Designing a minibinder against the TPR protein slr0751

The surface covered by the binder is a mostly helical part of slr0751, a TPR repeat-containing protein from Planktothrix pseudagardhii. The target sequence may represent just one domain.

Target: MHQLKRYEEALMAYDKALEIQKKDYLVWYNRGNALYNLGRYQDAIASYDEAIYQQMNHAESWYSRGNAFVNLKQYPEAISSYDKALQYHPDYKAAIQAKEQAEKQIQDVNINLNSTFE

Starting minibinder, 89 residues: MSAEERSLRRLAEFAVRVVRGELDAREFREEFEELLEELGPEAIGEALRELLRRAKDEDARRRVEYMIDSWEEYILRLRLRARRRLREQ

Folding the sequences together gives this model.
Amino acid sequence: MHQLKRYEEALMAYDKALEIQKKDYLVWYNRGNALYNLGRYQDAIASYDEAIYQQMNHAESWYSRGNAFVNLKQYPEAISSYDKALQYHPDYKAAIQAKEQAEKQIQDVNINLNSTFE
Amino acid sequence: MSAEERSLRRLAEFAVRVVRGELDAREFREEFEELLEELGPEAIGEALRELLRRAKDEDARRRVEYMIDSWEEYILRLRLRARRRLREQ
């Protein structure tokens, strides 16, 4: 079975589940993961935001939201999301590493701007 | 009624809807951001802290904490967008 078709089928199943239980943050989180794997990063962020709205301290939703922002090259928003993941799970190694990588992207932009306009 | 009193009343009415669970996250974000643009960030922050003190149960407290967090992120996001737009020009 094609991997993209699996994510699309999962998305349909999550939407049906949410018609019954709109407050289920794990379904919103998993729906975001399906959207992320389909490359629909803005939609994934919206779904992770629903998960966070229902369960603000769900560190995985914050981390995954950050990853979606990285794919959109929105690094400050990614860093903010990773900071929230680390607020609720300080030893979340994946979020620590992802935050460091996003910070390097911002630093590289600043260095290039300084070199161009000195 | 002063603009400040009207604005605080609008925030309180919105906050009651949030505490009661009448909004989803999309509706919350759209309506809350409109209020932020109308009221100013500091007015909302003070009222939200008072609502947190008045929360009667854990679910109400968690929803007000989400509002406070969203208020802080909105301010951060606005400042970051302005700075990014200048750098990318």

All structures and binding outcomes here come from computation, and none has been measured. The starting design has no reliably modelled position on the target. Each variant makes its changes in the best binder so far, called the working design.

Here is the takeaway for aspartate 69 to alanine with leucine 80 to phenylalanine: predicted binding improves. The binder now takes a definite position, with helix 4 setting Ala69 against the target's Lys84 and Phe80 against its Pro76 and Ile106. Shedding a charge and enlarging a hydrophobic side chain could each favor burial. Both changes are kept.

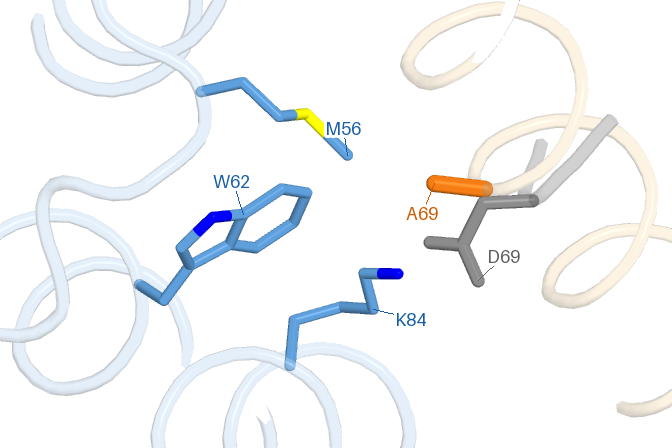
Aspartate 69 to alanine near target Met56, Trp62 and Lys84, with the old binder laid onto the new pose, the old side chain gray, the new one orange and target residues blue. These views use one predicted model apiece and draw its polar contacts as dashes; the description keeps to bonds found in a majority of the models.

When tyrosine 66 to valine and leucine 76 to tyrosine are introduced, the complex is predicted to be far weaker. In helix 4, Tyr66 had rested on the target's Ile52, Tyr53 and Met56, and Leu76 on its Pro76 and Ser80. The variant cannot be placed reliably, perhaps because valine underfills one site or tyrosine crowds the other. It is dropped.

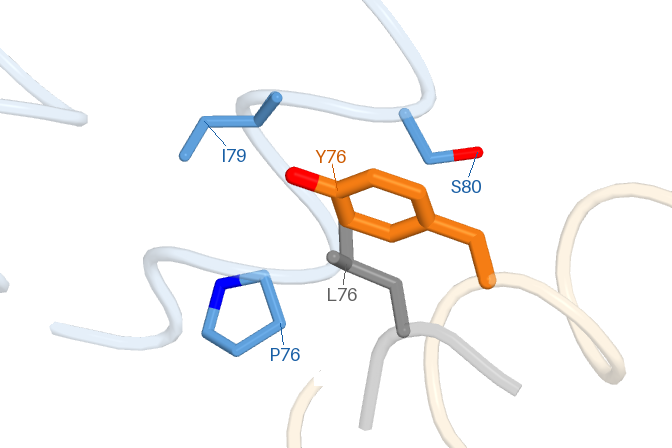
Leucine 76 to tyrosine, with target Pro76, Ile79 and Ser80.

For proline 41 to phenylalanine, glutamate 72 to tyrosine and arginine 87 to valine, predicted binding is essentially unchanged. Position 41, in helix 3, has no lasting contact either way. In helix 4, position 72 trades a brush with the target's Lys84 for one with Ser80 and Asp83, while Val87 settles against target Val109 and Asn110. The binder shifts and its Leu76 leaves target Pro76, so gains and losses may cancel. The working design stays.

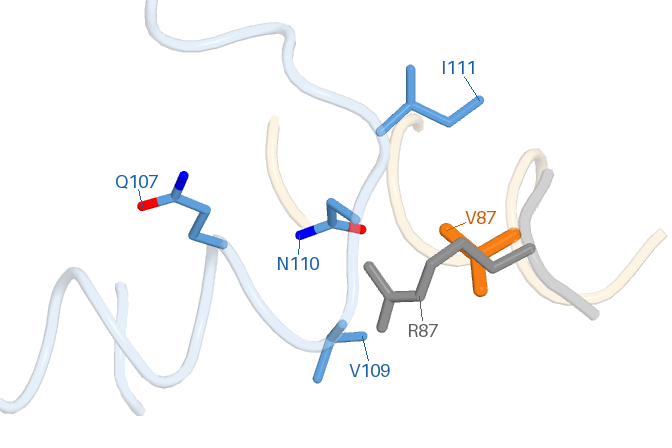
Arginine 87 to valine, with target Gln107, Val109, Asn110 and Ile111.

The takeaway for arginine 29 to lysine is that predicted binding improves. In helix 2, Arg29 formed a salt bridge with the target's Asp49 but lay near its like-charged Arg65, whereas Lys29 holds no lasting contact. Relief of that repulsion may outweigh the lost bridge, though the contacts do not settle the cause. Lysine is carried forward.

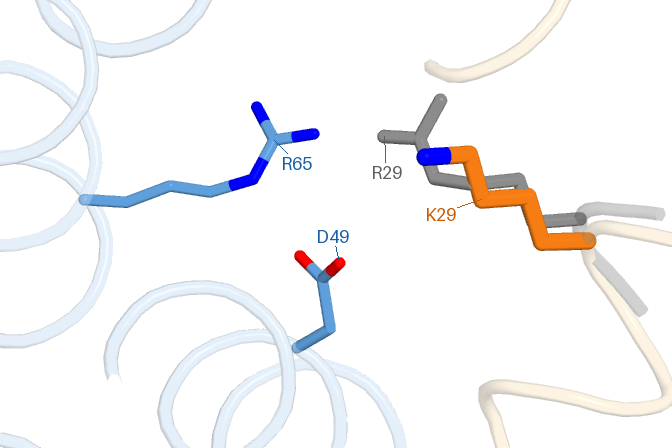
Arginine 29 to lysine, with target Asp49 and Arg65.

With tyrosine 66 to glycine and arginine 83 to lysine, the modelled complex is far weaker. The binder has no dependable placement. Glycine removes the ring that covered target Ile52, Tyr53 and Met56 and can loosen a helix, making it a likelier cause than the conservative swap at 83, where arginine lay against target Val109. Neither change is kept.

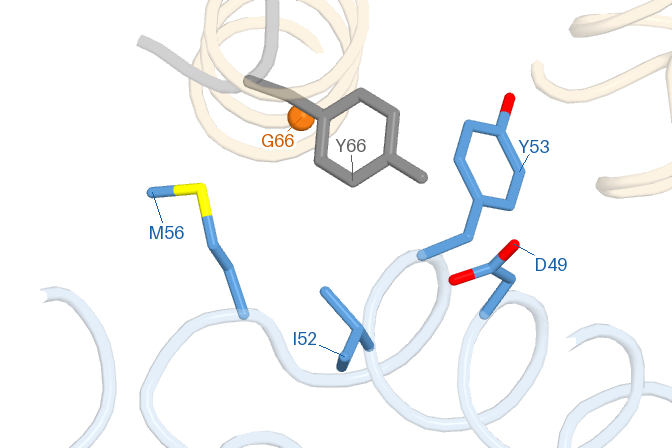
Tyrosine 66 to glycine, with target Asp49, Ile52, Tyr53 and Met56.

For tyrosine 66 to isoleucine with alanine 69 to tyrosine, predicted binding deteriorates sharply. Again the model finds no settled arrangement. Isoleucine is hydrophobic but lacks a ring's broad face, and a tyrosine may not fit where Ala69 met the target's Lys84. Either could be responsible, and both are discarded.

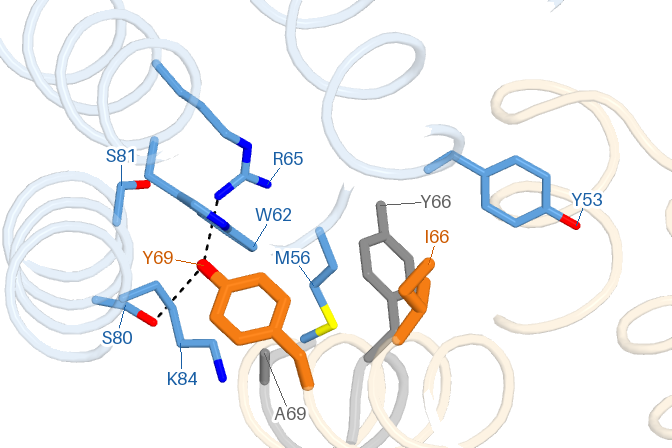
Alanine 69 to tyrosine and tyrosine 66 to isoleucine, with target residues including Tyr53, Met56, Trp62 and Lys84.

Here is the takeaway for phenylalanine 28 to valine with tyrosine 66 to phenylalanine: predicted binding improves greatly. Val28, in helix 2, still meets the target's Tyr53, and Phe66 still covers Ile52, Tyr53 and Met56. Binder Arg62 gains a hydrogen bond to the backbone of target Tyr53, and Lys29 returns to target Asp49 and Arg65, while Ala69 leaves target Lys84. Trimming bulk at 28 or a hydroxyl at 66 may let the helices seat better, but their shares cannot be separated. This becomes the working design.

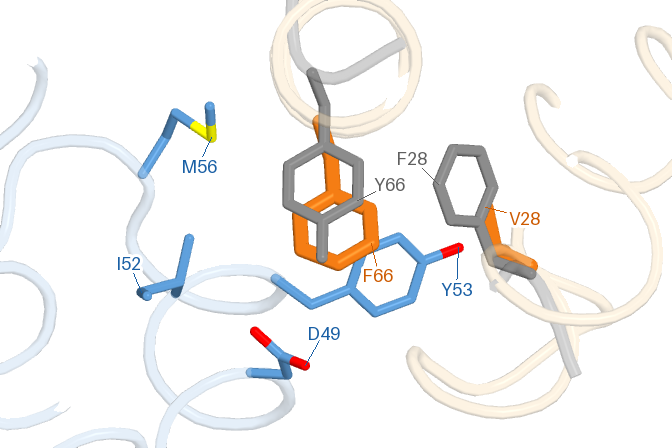
Tyrosine 66 to phenylalanine and phenylalanine 28 to valine, with target Asp49, Ile52, Tyr53 and Met56.

When valine 18 to alanine, aspartate 24 to asparagine and serine 70 to valine are introduced, the complex is predicted to be tighter. Asp24, in a binder loop, sat near the target's Glu50, so neutral asparagine plausibly removes a repulsion. Position 18, in helix 1, only grazes target Tyr53 before and after, and position 70 has no lasting contact. Elsewhere, Lys29 forms a salt bridge with target Asp49, Phe80 reaches target Val109, and Arg87 meets target Asp108. All three changes are kept, with no single one established as the cause.

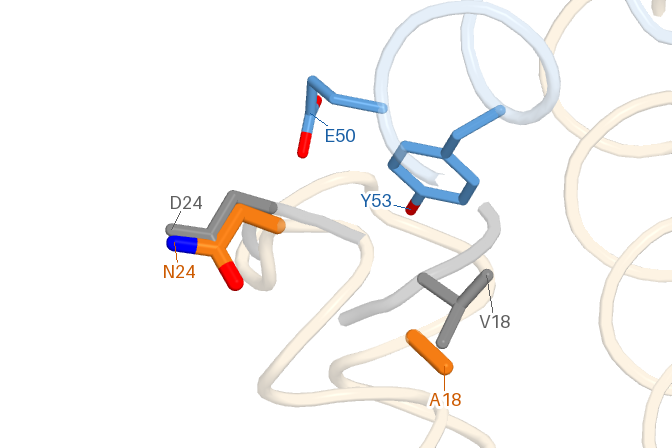
Aspartate 24 to asparagine and valine 18 to alanine, with target Glu50 and Tyr53.

For lysine 29 to phenylalanine with glutamate 72 to valine, predicted binding falls steeply. The binder loses the salt bridges from Lys29 to target Asp49 and from Glu72 to target Lys84. Phe29 merely skims the surface and Val72 holds no contact, suggesting that hydrophobic groups are poor partners for these charges. Position 72 tolerated tyrosine earlier, but it had no bridge to lose then. The variant is dropped.

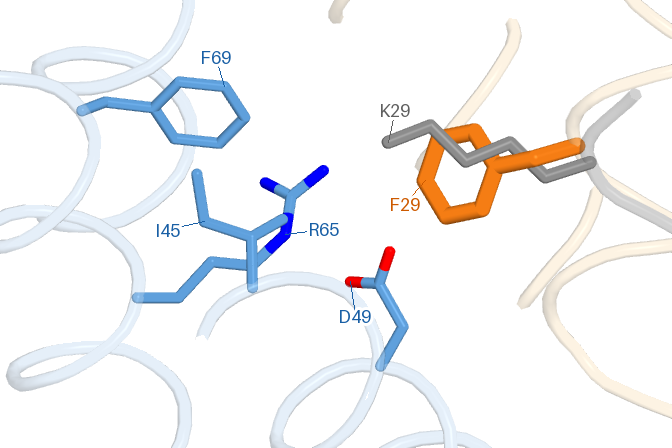
Lysine 29 to phenylalanine, with target Ile45, Asp49, Arg65 and Phe69.

The takeaway for phenylalanine 80 to valine with glutamate 88 to asparagine is that predicted binding holds steady. Val80 keeps the target's Pro76 and Val109 but misses Ile106, and binder Glu73 loses its hydrogen bond to target Ser80. Position 88, at the end of helix 4, stays uninvolved. A smaller hydrophobic group seems sufficient at 80, but the working design is retained.

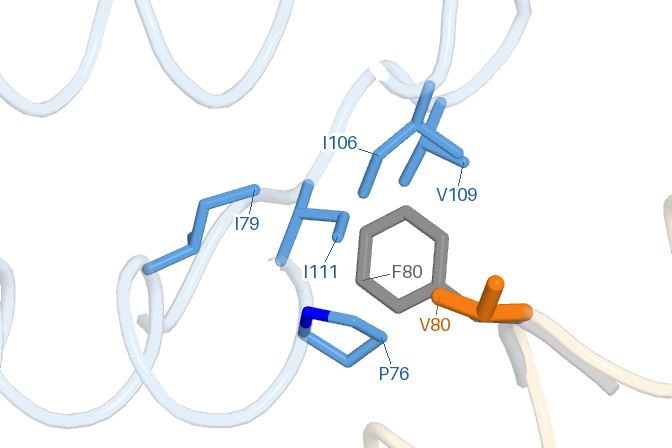
Phenylalanine 80 to valine, with target residues including Pro76, Ile106 and Val109.

With phenylalanine 66 to valine, arginine 79 to alanine and phenylalanine 80 to isoleucine, the complex is predicted to be much weaker. No reliable placement remains. Arg79 only brushed the target's Thr116, and position 80 has already tolerated valine, so suspicion falls mainly on removing the ring from target Ile52, Tyr53 and Met56. None of these changes is kept.

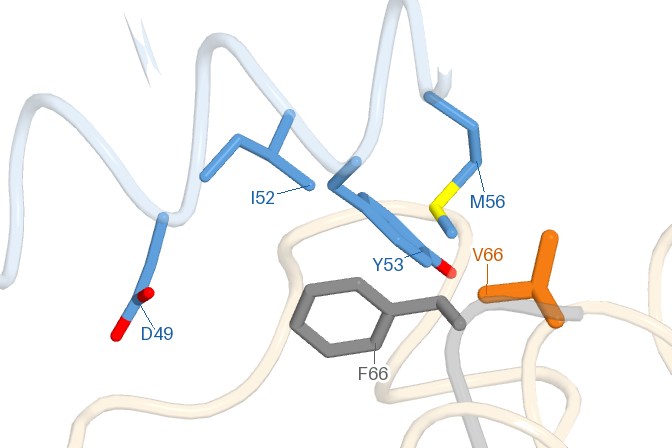
Phenylalanine 66 to valine, with the variant laid onto the earlier design's pose beside target Asp49, Ile52, Tyr53 and Met56.

For arginine 26 to threonine, glutamate 42 to lysine and arginine 85 to proline, predicted binding stays about level. Position 26, in helix 2, swaps a glancing contact with target Glu50 for one with Ala46, and position 42 holds none. Pro85 grazes target Asn114, and its place near the end of helix 4 may limit proline's usual disruption. Binder Phe80 and Arg87 let go of target Val109 and Asp108 at no evident cost. The working design stands.

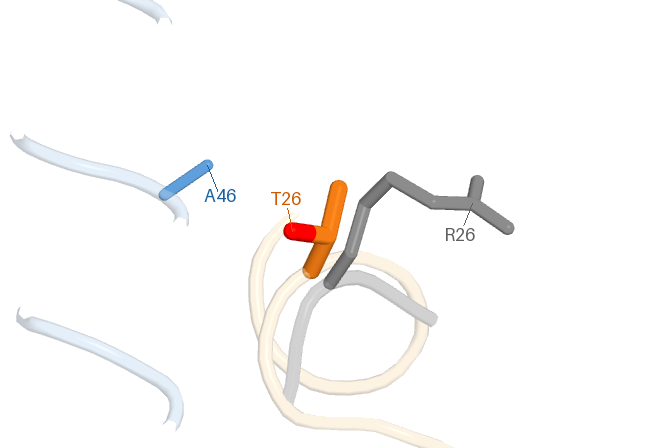
Arginine 26 to threonine, with target Ala46.

Here is the takeaway for valine 16 to glutamate with glutamate 88 to asparagine: predicted binding hardly moves. Neither position engages the target before or after, which probably explains why even a new charge in helix 1 matters little. The changes are not adopted.

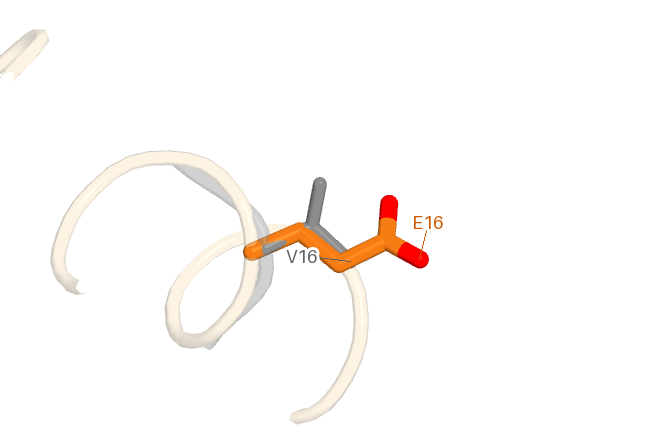
Valine 16 to glutamate, with no target residue close enough to draw.

When alanine 15 to glycine and glutamate 88 to asparagine are introduced, the modelled complex is about as tight as before. Both positions lack lasting target contacts. The binder's Phe80 and Arg87 again slip from target Val109 and Asp108, suggesting that these outlying contacts contribute little. The working design is unchanged.

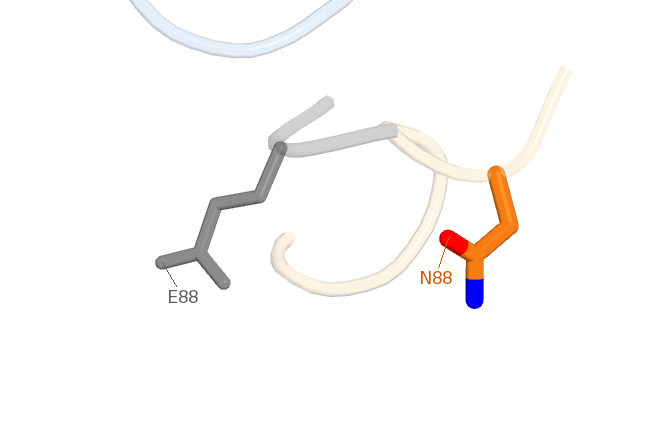
Glutamate 88 to asparagine, with the old binder laid onto the new pose and no target residue close enough to draw.

For leucine 23 to glutamine with alanine 25 to arginine, predicted binding deteriorates severely. The binder's position becomes uncertain. Ala25, early in helix 2, had nestled among target Asp49, Glu50 and Tyr53, with a backbone hydrogen bond to Glu50. Arginine may be too large there despite its complementary charge. Glutamine could also disturb the loop where the backbone of Leu23 bonded to target Tyr53. Both are dropped.

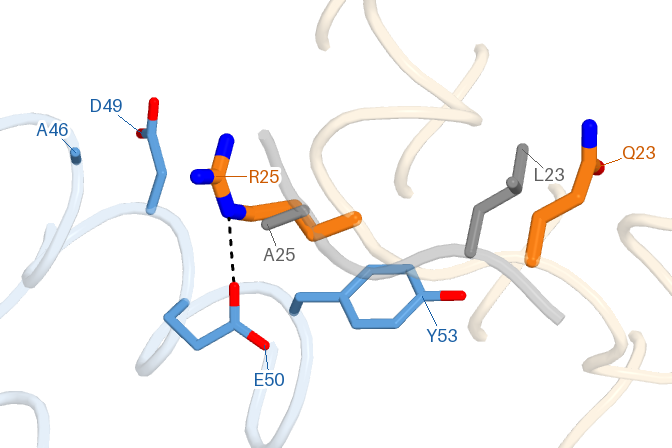
Alanine 25 to arginine and leucine 23 to glutamine, with target Ala46, Asp49, Glu50 and Tyr53.

The takeaway for alanine 25 to valine with arginine 62 to lysine is that predicted binding declines. Val25 keeps the same neighbors but loses the backbone bond to target Glu50. Lys62, in helix 4, only skims target Gln54 and Met56, without arginine's bond to the Tyr53 backbone. Hydrogen bonds from binder Leu23 and Glu73 also disappear, as though extra bulk at 25 or shorter reach at 62 unseats the binder. The variant is set aside.

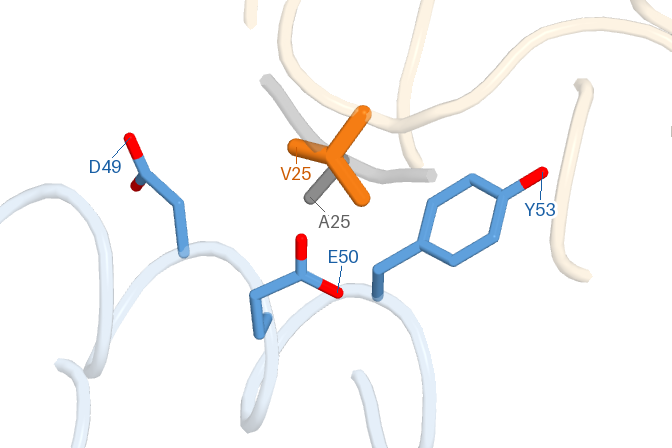
Alanine 25 to valine, with target Asp49, Glu50 and Tyr53.

With alanine 25 to glutamate, arginine 63 to glycine and phenylalanine 66 to tyrosine, the predicted complex is far weaker. It has no trustworthy arrangement. Glutamate would bring bulk and negative charge beside target Asp49 and Glu50, while glycine removes the side chain that lay against target Tyr53. Tyrosine at 66 was compatible with earlier modelled complexes, so it is the less likely cause. All three are discarded.

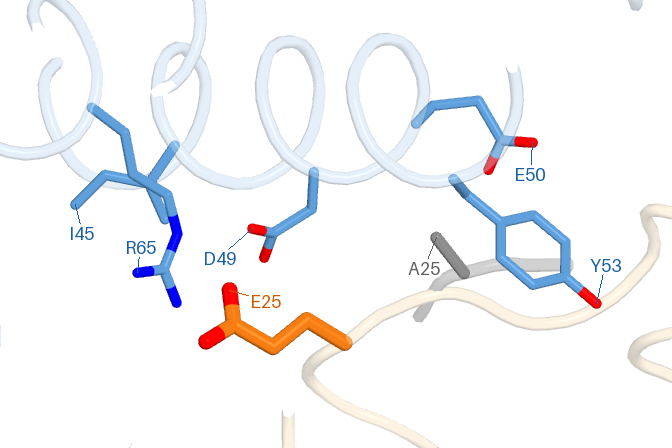
Alanine 25 to glutamate, with the variant laid onto the earlier design's pose beside target residues including Asp49, Glu50 and Tyr53.

For glutamate 73 to tyrosine with phenylalanine 80 to tryptophan, predicted binding drops sharply. The model cannot place the binder with confidence. Glu73, in helix 4, had formed a salt bridge with target Arg65 and a hydrogen bond to Ser80. Tyrosine cannot supply that charge, and tryptophan may overfill the site by target Pro76 and Ile106. Neither is kept.

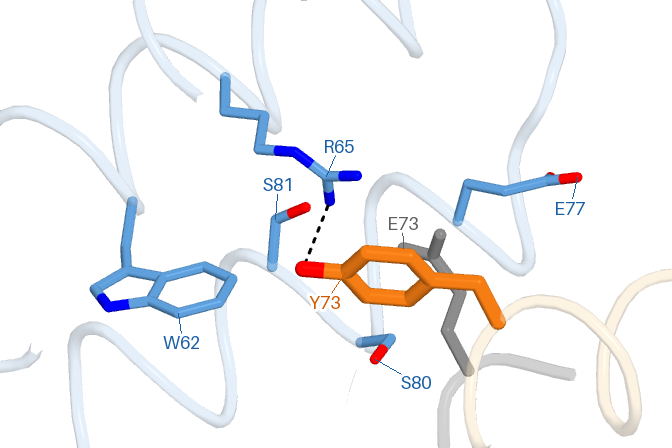
Glutamate 73 to tyrosine, with target Trp62, Arg65, Glu77, Ser80 and Ser81.

The best design overall is the variant that added Ala18, Asn24 and Val70 to the earlier Val28, Lys29, Phe66, Ala69 and Phe80. Its interface is confidently modelled, and it is predicted to bind far better than the start.

Final design: MSAEERSLRRLAEFAVRAVRGELNAREVKEEFEELLEELGPEAIGEALRELLRRAKDEDARRRVEFMIAVWEEYILRLRFRARRRLREQ

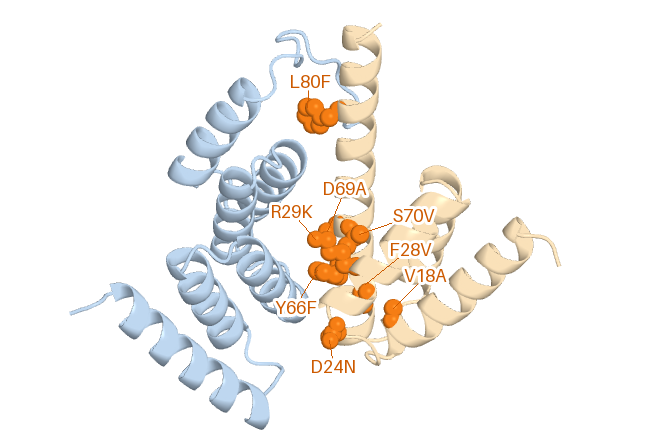
The final complex, with the target pale blue, the binder pale orange and side chains that differ from the start as orange spheres.

The predictions favor a binder that surrounds the target's Tyr53, although most individual preferences are inferred from combined changes. They favor phenylalanine at binder position 66 over target Ile52, Tyr53 and Met56, with Val28 and Arg63 also against Tyr53, and Arg62 and the Leu23 backbone providing hydrogen bonds. Beside target Asp49 and Glu50, they favor a small alanine at 25 and a neutral residue at 24.

Along helix 4, the favored design sets Ala69 against target Trp62, Leu76 against Pro76, Ile79 and Ser80, and a moderately sized hydrophobic group at 80, where phenylalanine and valine both serve. Its charges pair binder Lys29 with target Asp49, Glu72 with Lys84, Glu73 with Arg65, and Arg77 with Glu77, the last untested by any change. Positions 15, 16, 41, 42 and 88 appear tolerant. The predictions argue against removing the ring at 66, enlarging 25, putting tyrosine at 69 or 76 or tryptophan at 80, and replacing paired charges with hydrophobic side chains.